# Side-chain substitutions in a nanobody against a CBS domain-containing protein

The target was a CBS domain-containing protein, with this sequence: MSTTLERPSTDLTVGELMQPPGLQISDDATADTAMDVLLSSGTGHLLVRDEDGRCAGLLTRLHLAPFQARSWYTEHTRVRDIRHDRGPFATASMPVALAATAMRSRGLDAWPVIDHDGHAIGLLTA

The starting nanobody, numbered sequentially along the chain, was: QVQLQESGGGLVQPGGSLRLSCAASGFTVSDYNMSWVRQAPGEGREWVSYIAGDDGTTYYADSVKGRFTIARDNVKNTLYLLMDSLKSDDTAVYYCARIGAPNGNYTGSGSRAVWGQGTQVTVSS

Here is the predicted structure of the unmutated complex.
């Protein structure tokens, strides 16, 4: 799932190109739960929500890799305590060219898109 | 109590077809994203397909796309995997899974998937 536009004659926005947000996980969930959801869904990422329902980040298989052989850690480590991609996040009105530059500078393959209240409304992929 | 019970596995020749069933109890299948995952001997688990609880959109791994169909029957509260054009590489134990926690308005709450016991599919000439 990858969407990148050539520099067009019109300015496209992130909202016009973003994918649906996909599956989300509470930052209070344990690492083994996150691994289980990724396995059972086939997705490569999970949007992380805090206790208020706001986007707190993006968790990928790479972020979970250190925990795969360590069952005690996966049962006791919470998503909020795992290194994962955190804010700032994109907004729907952001120009795609600006978002693409920001993603390259931060080394992001995917970037959550949030609304005014901080809730995830989409995902921009490289 | 929440339970998933798979059935319909068996021995089949290459090119053959099978329909797997996953009877669910203790919850309503259409309230959840439901999934099939398989595990071949000596290998890790491999995701096969899932069906979204809200709109019924289906997703497939590239290895089975075009050959397998996931479906659900909300009256029988049962998930199905219709497998056509079976190959020896499809030999595995097939597990049904319920993804995430219920709550009609939200997904990805972080609850553990619920798994069935599995049903063996063997594709051999």
């Amino acid at each position: 799932m990858s969407t990148t536009l050539e520099r067009p004659s019109t300015d496209l926005t992130v909202g016009e190109l973003m994918q649906p947000p996909g599956l989300q996980i509470s930052d209070d969930a344990t690492a083994d739960t996150a691994m289980d959801v990724l396995l059972s869904s086939g997705t490569g990422h999970l949007l992380v929500r805090d206790e208020d329902g706001r986007c707190a980040g993006l968790l990928t298989r790479l972020h979970l890799a250190p925990f795969q052989a360590r069952s005690w850690y996966t049962e006791h480590t919470r998503v909020r305590d795992i290194r994962h991609d955190r804010g700032p996040f994109a907004t729907a009105s952001m120009p795609v060219a600006l978002a693409a530059t920001a993603m390259r500078s931060r080394g992001l393959d995917a970037w959550p898109v949030i609304d005014h209240d901080g809730h995830a409304i989409g995902l921009l992929t490289a | 109590q929440v339970q998933l019970q798979e059935s319909g596995g068996g021995l089949v020749q290459p090119g053959g077809s099978l329909r797997l069933s996953c009877a669910a109890s203790g919850f309503t299948v259409s309230d959840y994203n439901m999934s099939w995952v398989r595990q071949a001997p000596g290998e890790g688990r491999e995701w096969v397909s899932y069906i979204a609880g809200d709109d019924g959109t289906t997703y497939y791994a590239d290895s089975v796309k075009g050959r397998f169909t996931i479906a659900r029957d909300n009256v029988k509260n049962t998930l199905y995997l219709l497998m056509d054009s079976l190959k020896s590489d499809d030999t595995a134990v097939y597990y049904c899974a319920r993804i995430g926690a219920p709550n009609g308005n939200y997904t990805g709450s972080g609850s553990r998937a619920v798994w069935g016991q599995g049903t063996q599919v063997t594709v051999s000439s």

Every structure and binding effect described here was computed rather than measured.

## 1. Serine 109 to proline

The predicted affinity conferred by changing serine 109 to proline exceeded that of the starting design. In the binder's CDR3 loop, serine had only grazed target Ser26, whereas proline rested against Ser26 and Asp28, suggesting that a compact nonpolar residue suited this spot.

Nearby, binder Asn105 gained contact with target Leu23 and a backbone hydrogen bond to Gln24, and binder Tyr106 also met target Gln24. Binder Arg112 lost its packing against target Asp32 and its salt bridge to Asp36. This design became the reference, the one on which further substitutions were made and judged.

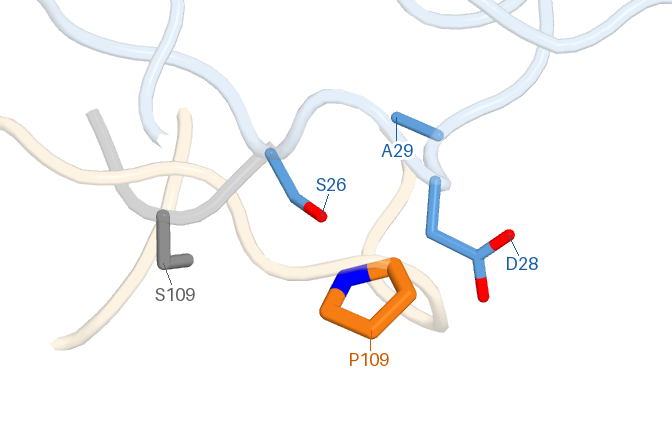
Serine 109 (gray) to proline (orange), with the old binder overlaid on the new pose and target Ser26, Asp28 and Ala29 in blue. The close-ups each come from a single predicted structure, whose polar contacts are dashed; the text goes by what most predictions agree on, which may be fewer bonds.

## 2. Arginine 112 to tryptophan

With arginine 112 changed to tryptophan, the binder's predicted hold on the target loosened sharply. This CDR3 arginine had formed a salt bridge with target Asp32. The variant could not be placed reliably, so its contacts were unknown, but losing a positive charge beside an acidic residue and adding a bulky ring were both plausible causes. Arginine stayed.

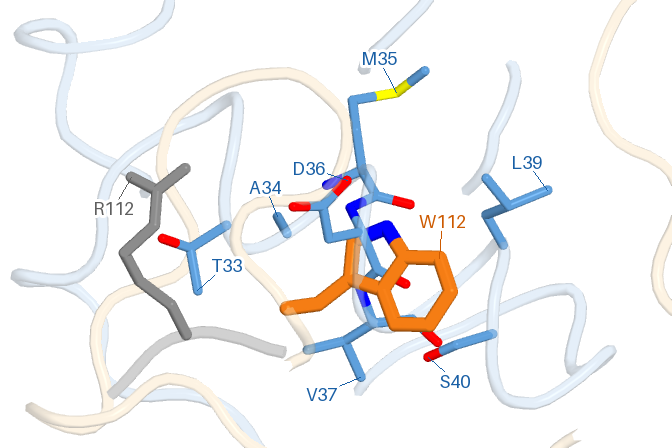
Arginine 112 to tryptophan, overlaid on the reference pose near target Thr33, Asp36 and Val37.

## 3. Tyrosine 50 to threonine

My reading of the predictions was that changing tyrosine 50 to threonine weakened binding. The CDR2 tyrosine had leaned on Ser41 in a target helix, while threonine only brushed Ser40 and Ser41, probably for lack of reach. Binder Trp115 also traded its contact with target Leu39 for packing and a hydrogen bond with Asp36. The reference kept its tyrosine.

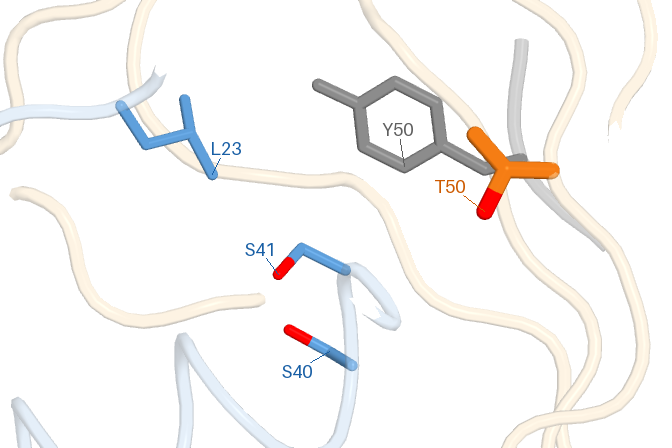
Tyrosine 50 to threonine, with target Leu23, Ser40 and Ser41.

## 4. Serine 111 to threonine

In models of the complex, the serine 111 to threonine variant bound about as favorably as the reference. Both residues made only glancing contact with target Thr33, so the added methyl group in CDR3 seemingly had little to press against. Binder Trp115 picked up contact with target Asp36 without evident benefit, and the substitution was not kept.

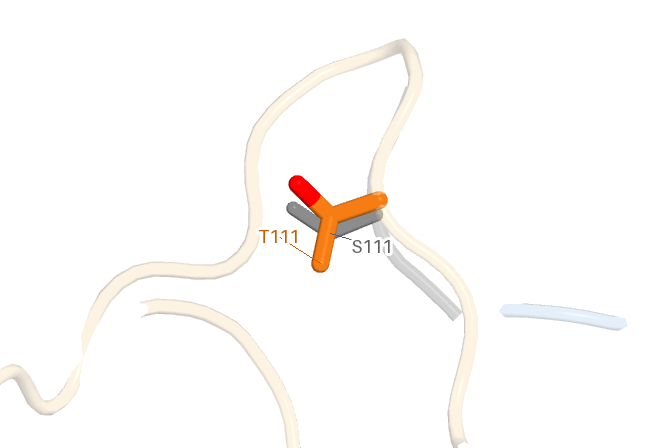
Serine 111 to threonine, with no target residue near enough to be drawn.

## 5. Threonine 107 to isoleucine

Placed in the reference, threonine 107 to isoleucine appeared favorable to predicted binding. Either residue joined the CDR3 backbone to that of a target strand, hydrogen-bonding with Gln24 and Ser26 while lying against target Ile25 and Val37.

The contacts alone did not explain the gain, and binder Tyr106 even lost touch with target Ile25. Most likely, a larger, fully hydrocarbon side chain suited these greasy neighbors better than one bearing a hydroxyl. This design became the reference.

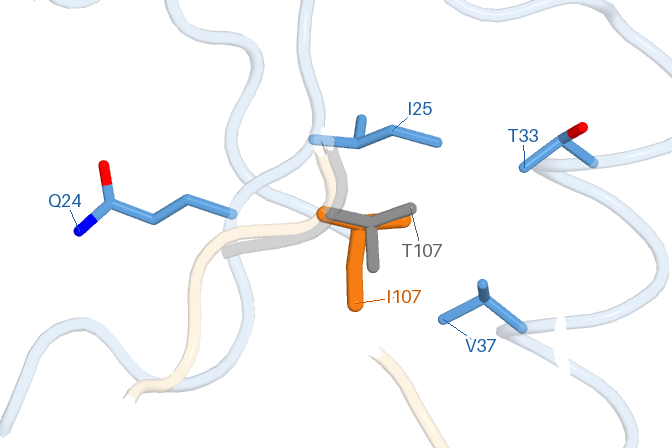
Threonine 107 to isoleucine, with target Gln24, Ile25, Thr33 and Val37.

## 6. Tyrosine 50 to alanine

The computed effect of tyrosine 50 to alanine on binding was unfavorable. The ring's contact with target Ser41 disappeared, and alanine found no lasting contact of its own. As with threonine, a short side chain seemed unable to span the gap from CDR2 to the helix, and tyrosine remained.

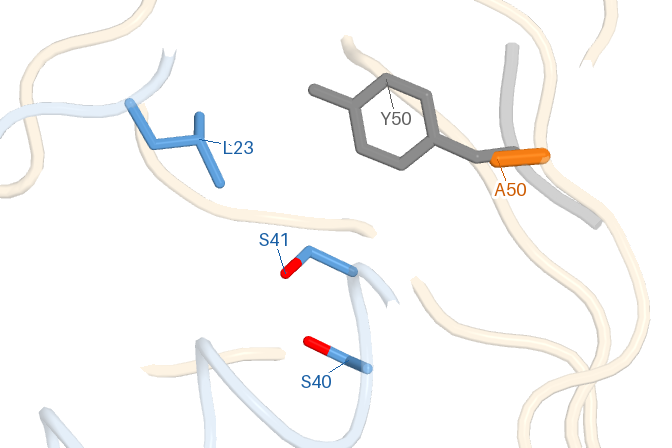
Tyrosine 50 to alanine, with target Leu23, Ser40 and Ser41.

## 7. Tyrosine 106 to asparagine

Predicted affinity after changing tyrosine 106 to asparagine trailed that of the reference. The CDR3 tyrosine had spread across target strand residues Gln24, Ser26 and Arg49. Asparagine held only Arg49, adding a hydrogen bond to it, while binder Arg112 gained contact with target Thr33. These gains apparently did not repay the loss of the broad ring, and the substitution was dropped.

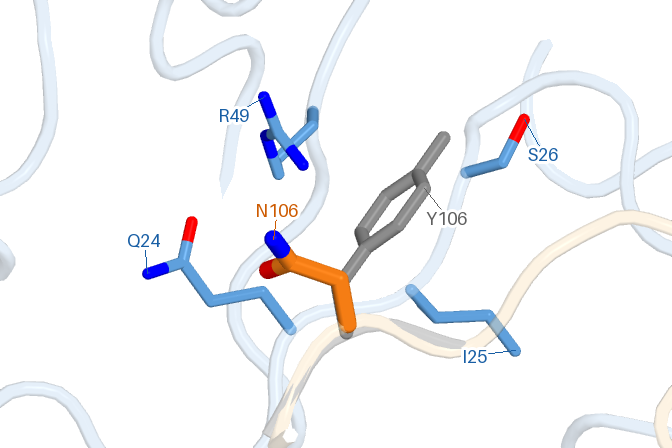
Tyrosine 106 to asparagine, with target Gln24, Ile25, Ser26 and Arg49.

## 8. Asparagine 105 to phenylalanine

With asparagine 105 changed to phenylalanine, the binder's modelled grip loosened. This CDR3 position still touched target loop residues Gly22 and Leu23 and kept its backbone hydrogen bond to Gln24, so the contacts offered no explanation. The reference was unchanged.

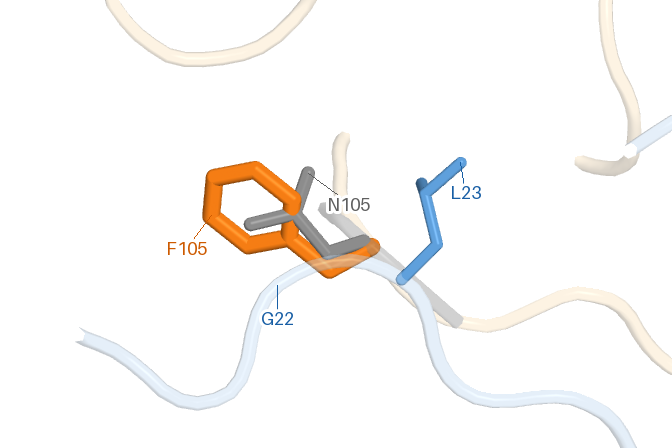
Asparagine 105 to phenylalanine, with target Gly22 and Leu23.

## 9. Asparagine 105 to valine

Going by the calculations, changing asparagine 105 to valine weakened binding. Valine preserved the backbone bond to target Gln24 and the contact with Leu23, but no longer reached Gly22. Since a large and a small hydrophobic residue had both fallen short, asparagine's polarity or backbone preferences may have mattered. It was retained.

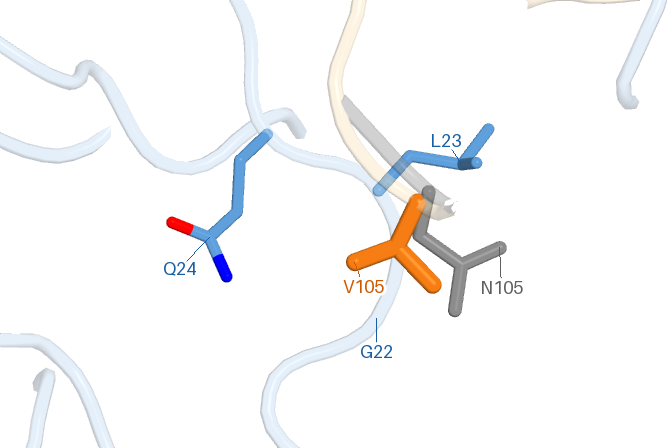
Asparagine 105 to valine, with target Gly22, Leu23 and Gln24.

## 10. Tyrosine 106 to histidine

In the modelled complex, the tyrosine 106 to histidine variant bound less favorably than the reference. Histidine lay against target Gln24 and Arg49 and hydrogen-bonded to the latter, but lacked tyrosine's contact with Ser26. Covering the surface again seemed worth more than an added polar bond, and tyrosine stayed.

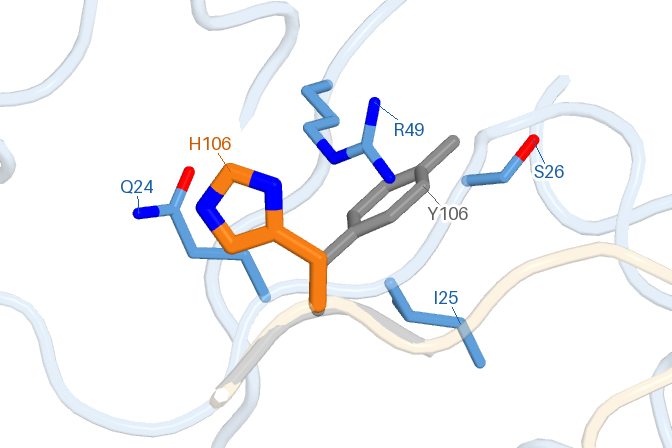
Tyrosine 106 to histidine, with target Gln24, Ile25, Ser26 and Arg49.

## 11. Isoleucine 107 to serine

Introduced into the reference, isoleucine 107 to serine appeared highly unfavorable to predicted binding. Isoleucine had combined backbone bonds to target Gln24 and Ser26 with packing against Ile25 and Val37, and no trustworthy arrangement of the complex emerged with serine. The order of isoleucine, then threonine, then serine suggested a need for nonpolar bulk here. Isoleucine was kept.

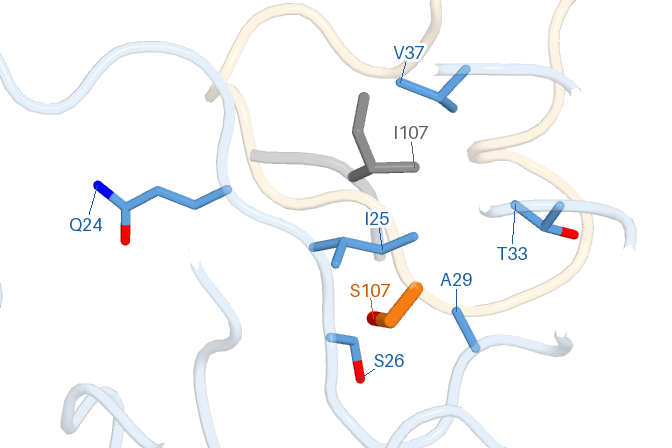
Isoleucine 107 to serine, overlaid on the reference pose near target Gln24, Ile25, Ser26 and Val37.

## 12. Alanine 113 to valine

For alanine 113 to valine, the computed effect on binding was favorable. This CDR3 alanine had hydrogen-bonded through its backbone to target Asp36. Valine instead nestled against Asp36 and Val37, plausibly filling spare room beside the target helix.

In the binder's framework, Arg45 gained a salt bridge to target Asp36, and binder Trp47 settled against target Ser40 and hydrogen-bonded to its backbone. Part of the benefit may thus have come from better seating along the helix. This design became the reference.

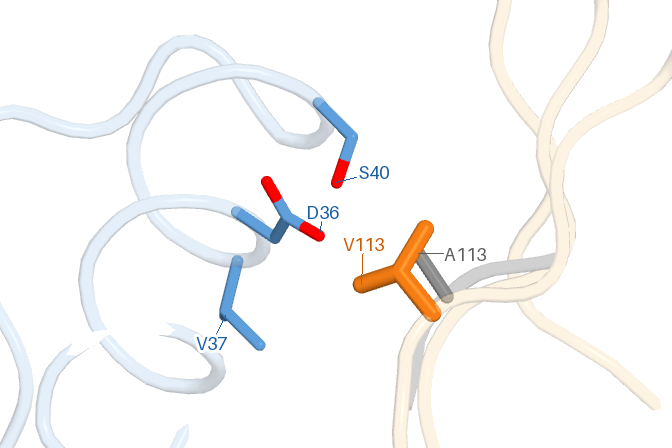
Alanine 113 to valine, with target Asp36, Val37 and Ser40.

## 13. Valine 113 to lysine

The affinity expected from changing valine 113 to lysine fell far below that of the reference. Lysine formed a salt bridge with target Asp32 and still touched Asp36, but gave up Val37. Binder Trp115 lost its hydrogen bond to target Asp36 and its contact with Ser40. A complementary charge seemed a poor exchange for a close fit, and valine remained.

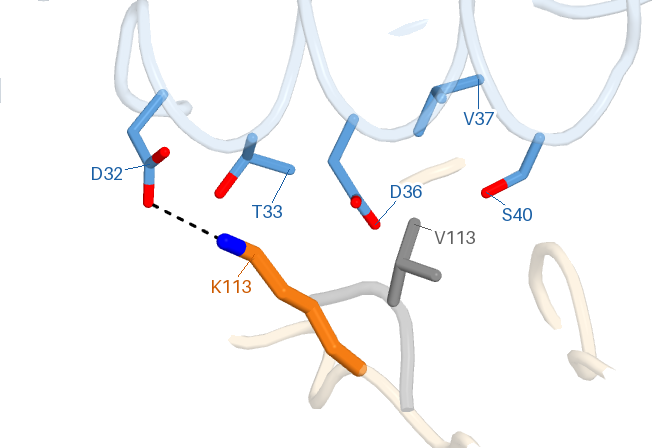
Valine 113 to lysine, with target Asp32, Asp36, Val37 and Ser40.

## 14. Valine 113 to tyrosine

With valine 113 changed to tyrosine, the predicted hold slackened greatly. Tyrosine touched target Asp36 and Ser40, hydrogen-bonding to the serine, but lost target Val37. The binder's own Val37 came away from target Leu39, and its Trp115 from target Leu39 and Ser40. The large ring may have wedged the framework off the helix, and it was not adopted.

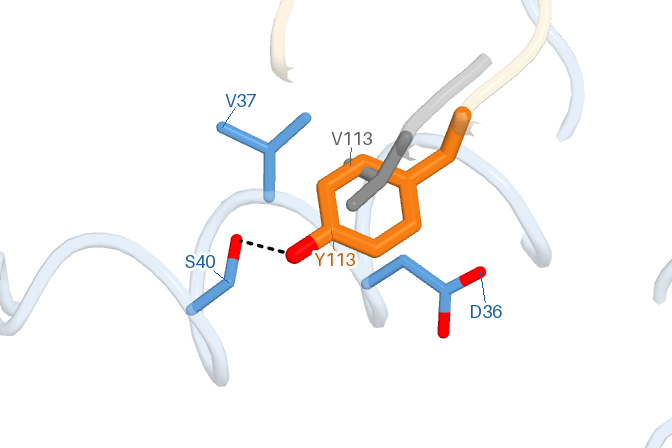
Valine 113 to tyrosine, with target Asp36, Val37 and Ser40.

## 15. Tyrosine 106 to glycine

I took the predictions to mean that changing tyrosine 106 to glycine weakened binding. Where the ring had covered target Gln24, Ser26 and Arg49, glycine merely skimmed Gln24 and Arg49. Binder Pro109 lost contact with target Ser26, and target Ser40 lost its packing with binder Ser35 and its hydrogen bond from binder Trp47. The ring, which was retained, may also have steadied the wider interface.

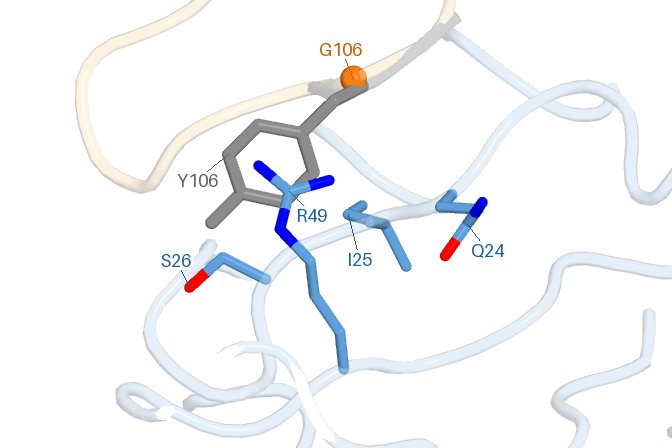
Tyrosine 106 to glycine, with target Gln24, Ile25, Ser26 and Arg49.

## 16. Proline 109 to alanine

In the computed complex, the proline 109 to alanine variant bound about as well as the reference. Alanine kept the contact with target Asp28 but not Ser26, and binder Ser35 and Trp47 no longer pressed against target Ser40. Proline stayed, although the tie suggested that a small nonpolar residue touching target Asp28 was enough, even without a rigid ring.

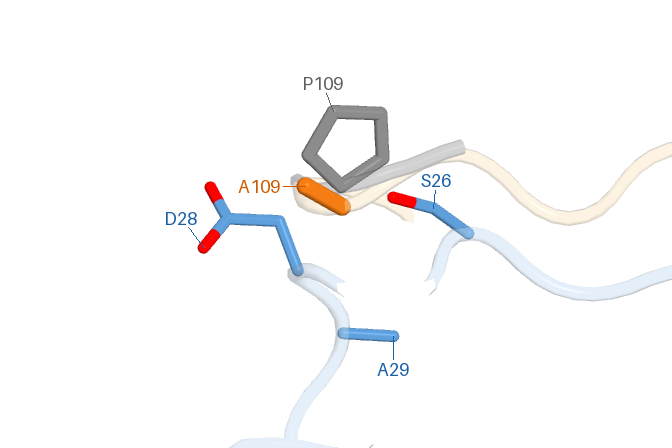
Proline 109 to alanine, with target Ser26, Asp28 and Ala29.

## 17. Valine 113 to arginine

The modelled affinity with valine 113 changed to arginine trailed the reference by a wide margin. Arginine lay against target Asp36 and formed a salt bridge with it, but lost target Val37. Binder Arg45 lost its own bridge to that aspartate, so one charge pair simply replaced another. Like lysine and tyrosine, arginine was probably too large for the site, and valine was kept.

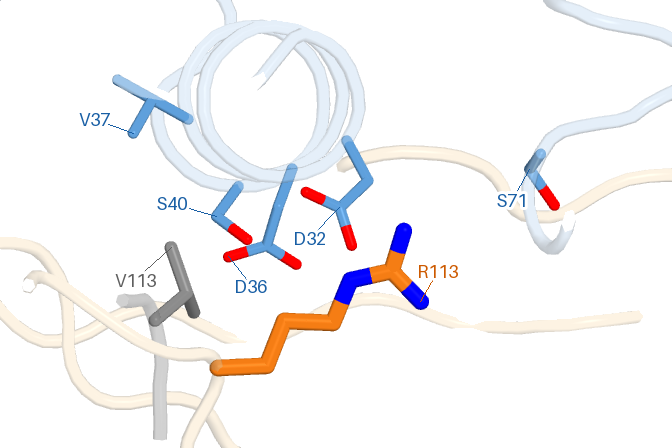
Valine 113 to arginine, with target Asp32, Asp36, Val37 and Ser40.

## 18. Glycine 108 to serine

With glycine 108 changed to serine, the binder's predicted hold was essentially unchanged. Both residues sat at the fringe of target Ser26 and Ala29, so this CDR3 position seemed to accept a small side chain without profiting from it. Binder Ser35 lost its packing against target Ser40 at no clear cost. Glycine remained.

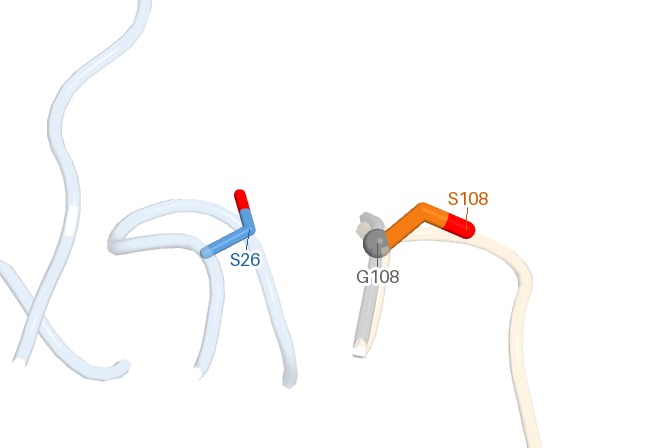
Glycine 108 to serine, with target Ser26.

## What the target wants from a binder

The best design overall was design 12, which combined serine 109 to proline, threonine 107 to isoleucine and alanine 113 to valine. It was predicted to bind far better than the start, with a confidently modelled interface.

Its sequence was: QVQLQESGGGLVQPGGSLRLSCAASGFTVSDYNMSWVRQAPGEGREWVSYIAGDDGTTYYADSVKGRFTIARDNVKNTLYLLMDSLKSDDTAVYYCARIGAPNGNYIGPGSRVVWGQGTQVTVSS

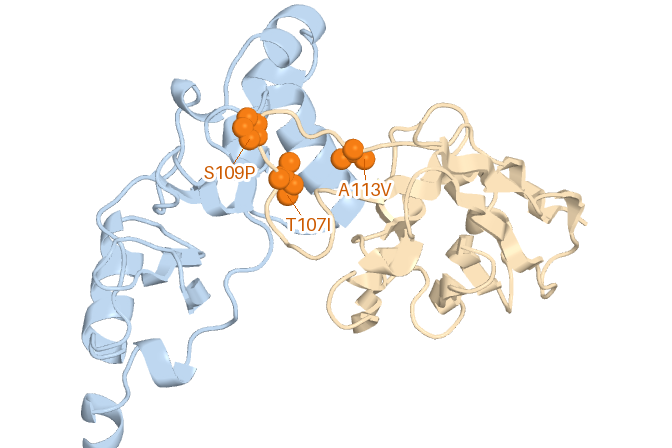
The final complex, with the target in pale blue, the binder in pale orange and side chains that differ from the start as orange spheres.

Along the target strand from Gln24 to Ser26, the predictions favored a CDR3 that paired backbone to backbone through binder positions 105 and 107. They preferred asparagine over hydrophobic residues at 105, a broad tyrosine ring at 106, and a hydrophobic isoleucine at 107, which lay against target Leu23, Ile25 and Val37. A compact proline or alanine served at binder position 109, while small changes at 108 and 111 made little difference.

Along the target helix, they favored a modestly sized valine at binder position 113, arginine at 112 and a tyrosine at 50 long enough to reach target Ser41. Binder Ser35, Val37, Arg45, Trp47, Ile99 and Trp115 completed this face, though none was varied.

The substitutions to avoid, by these predictions, were above all long or bulky residues at binder position 113, serine at 107 and tryptophan at 112, followed by smaller residues at 50 or 106 and hydrophobic ones at 105. At both 106 and 113, a side chain that fitted the surface was favored over one that added a hydrogen bond or salt bridge at the expense of packing.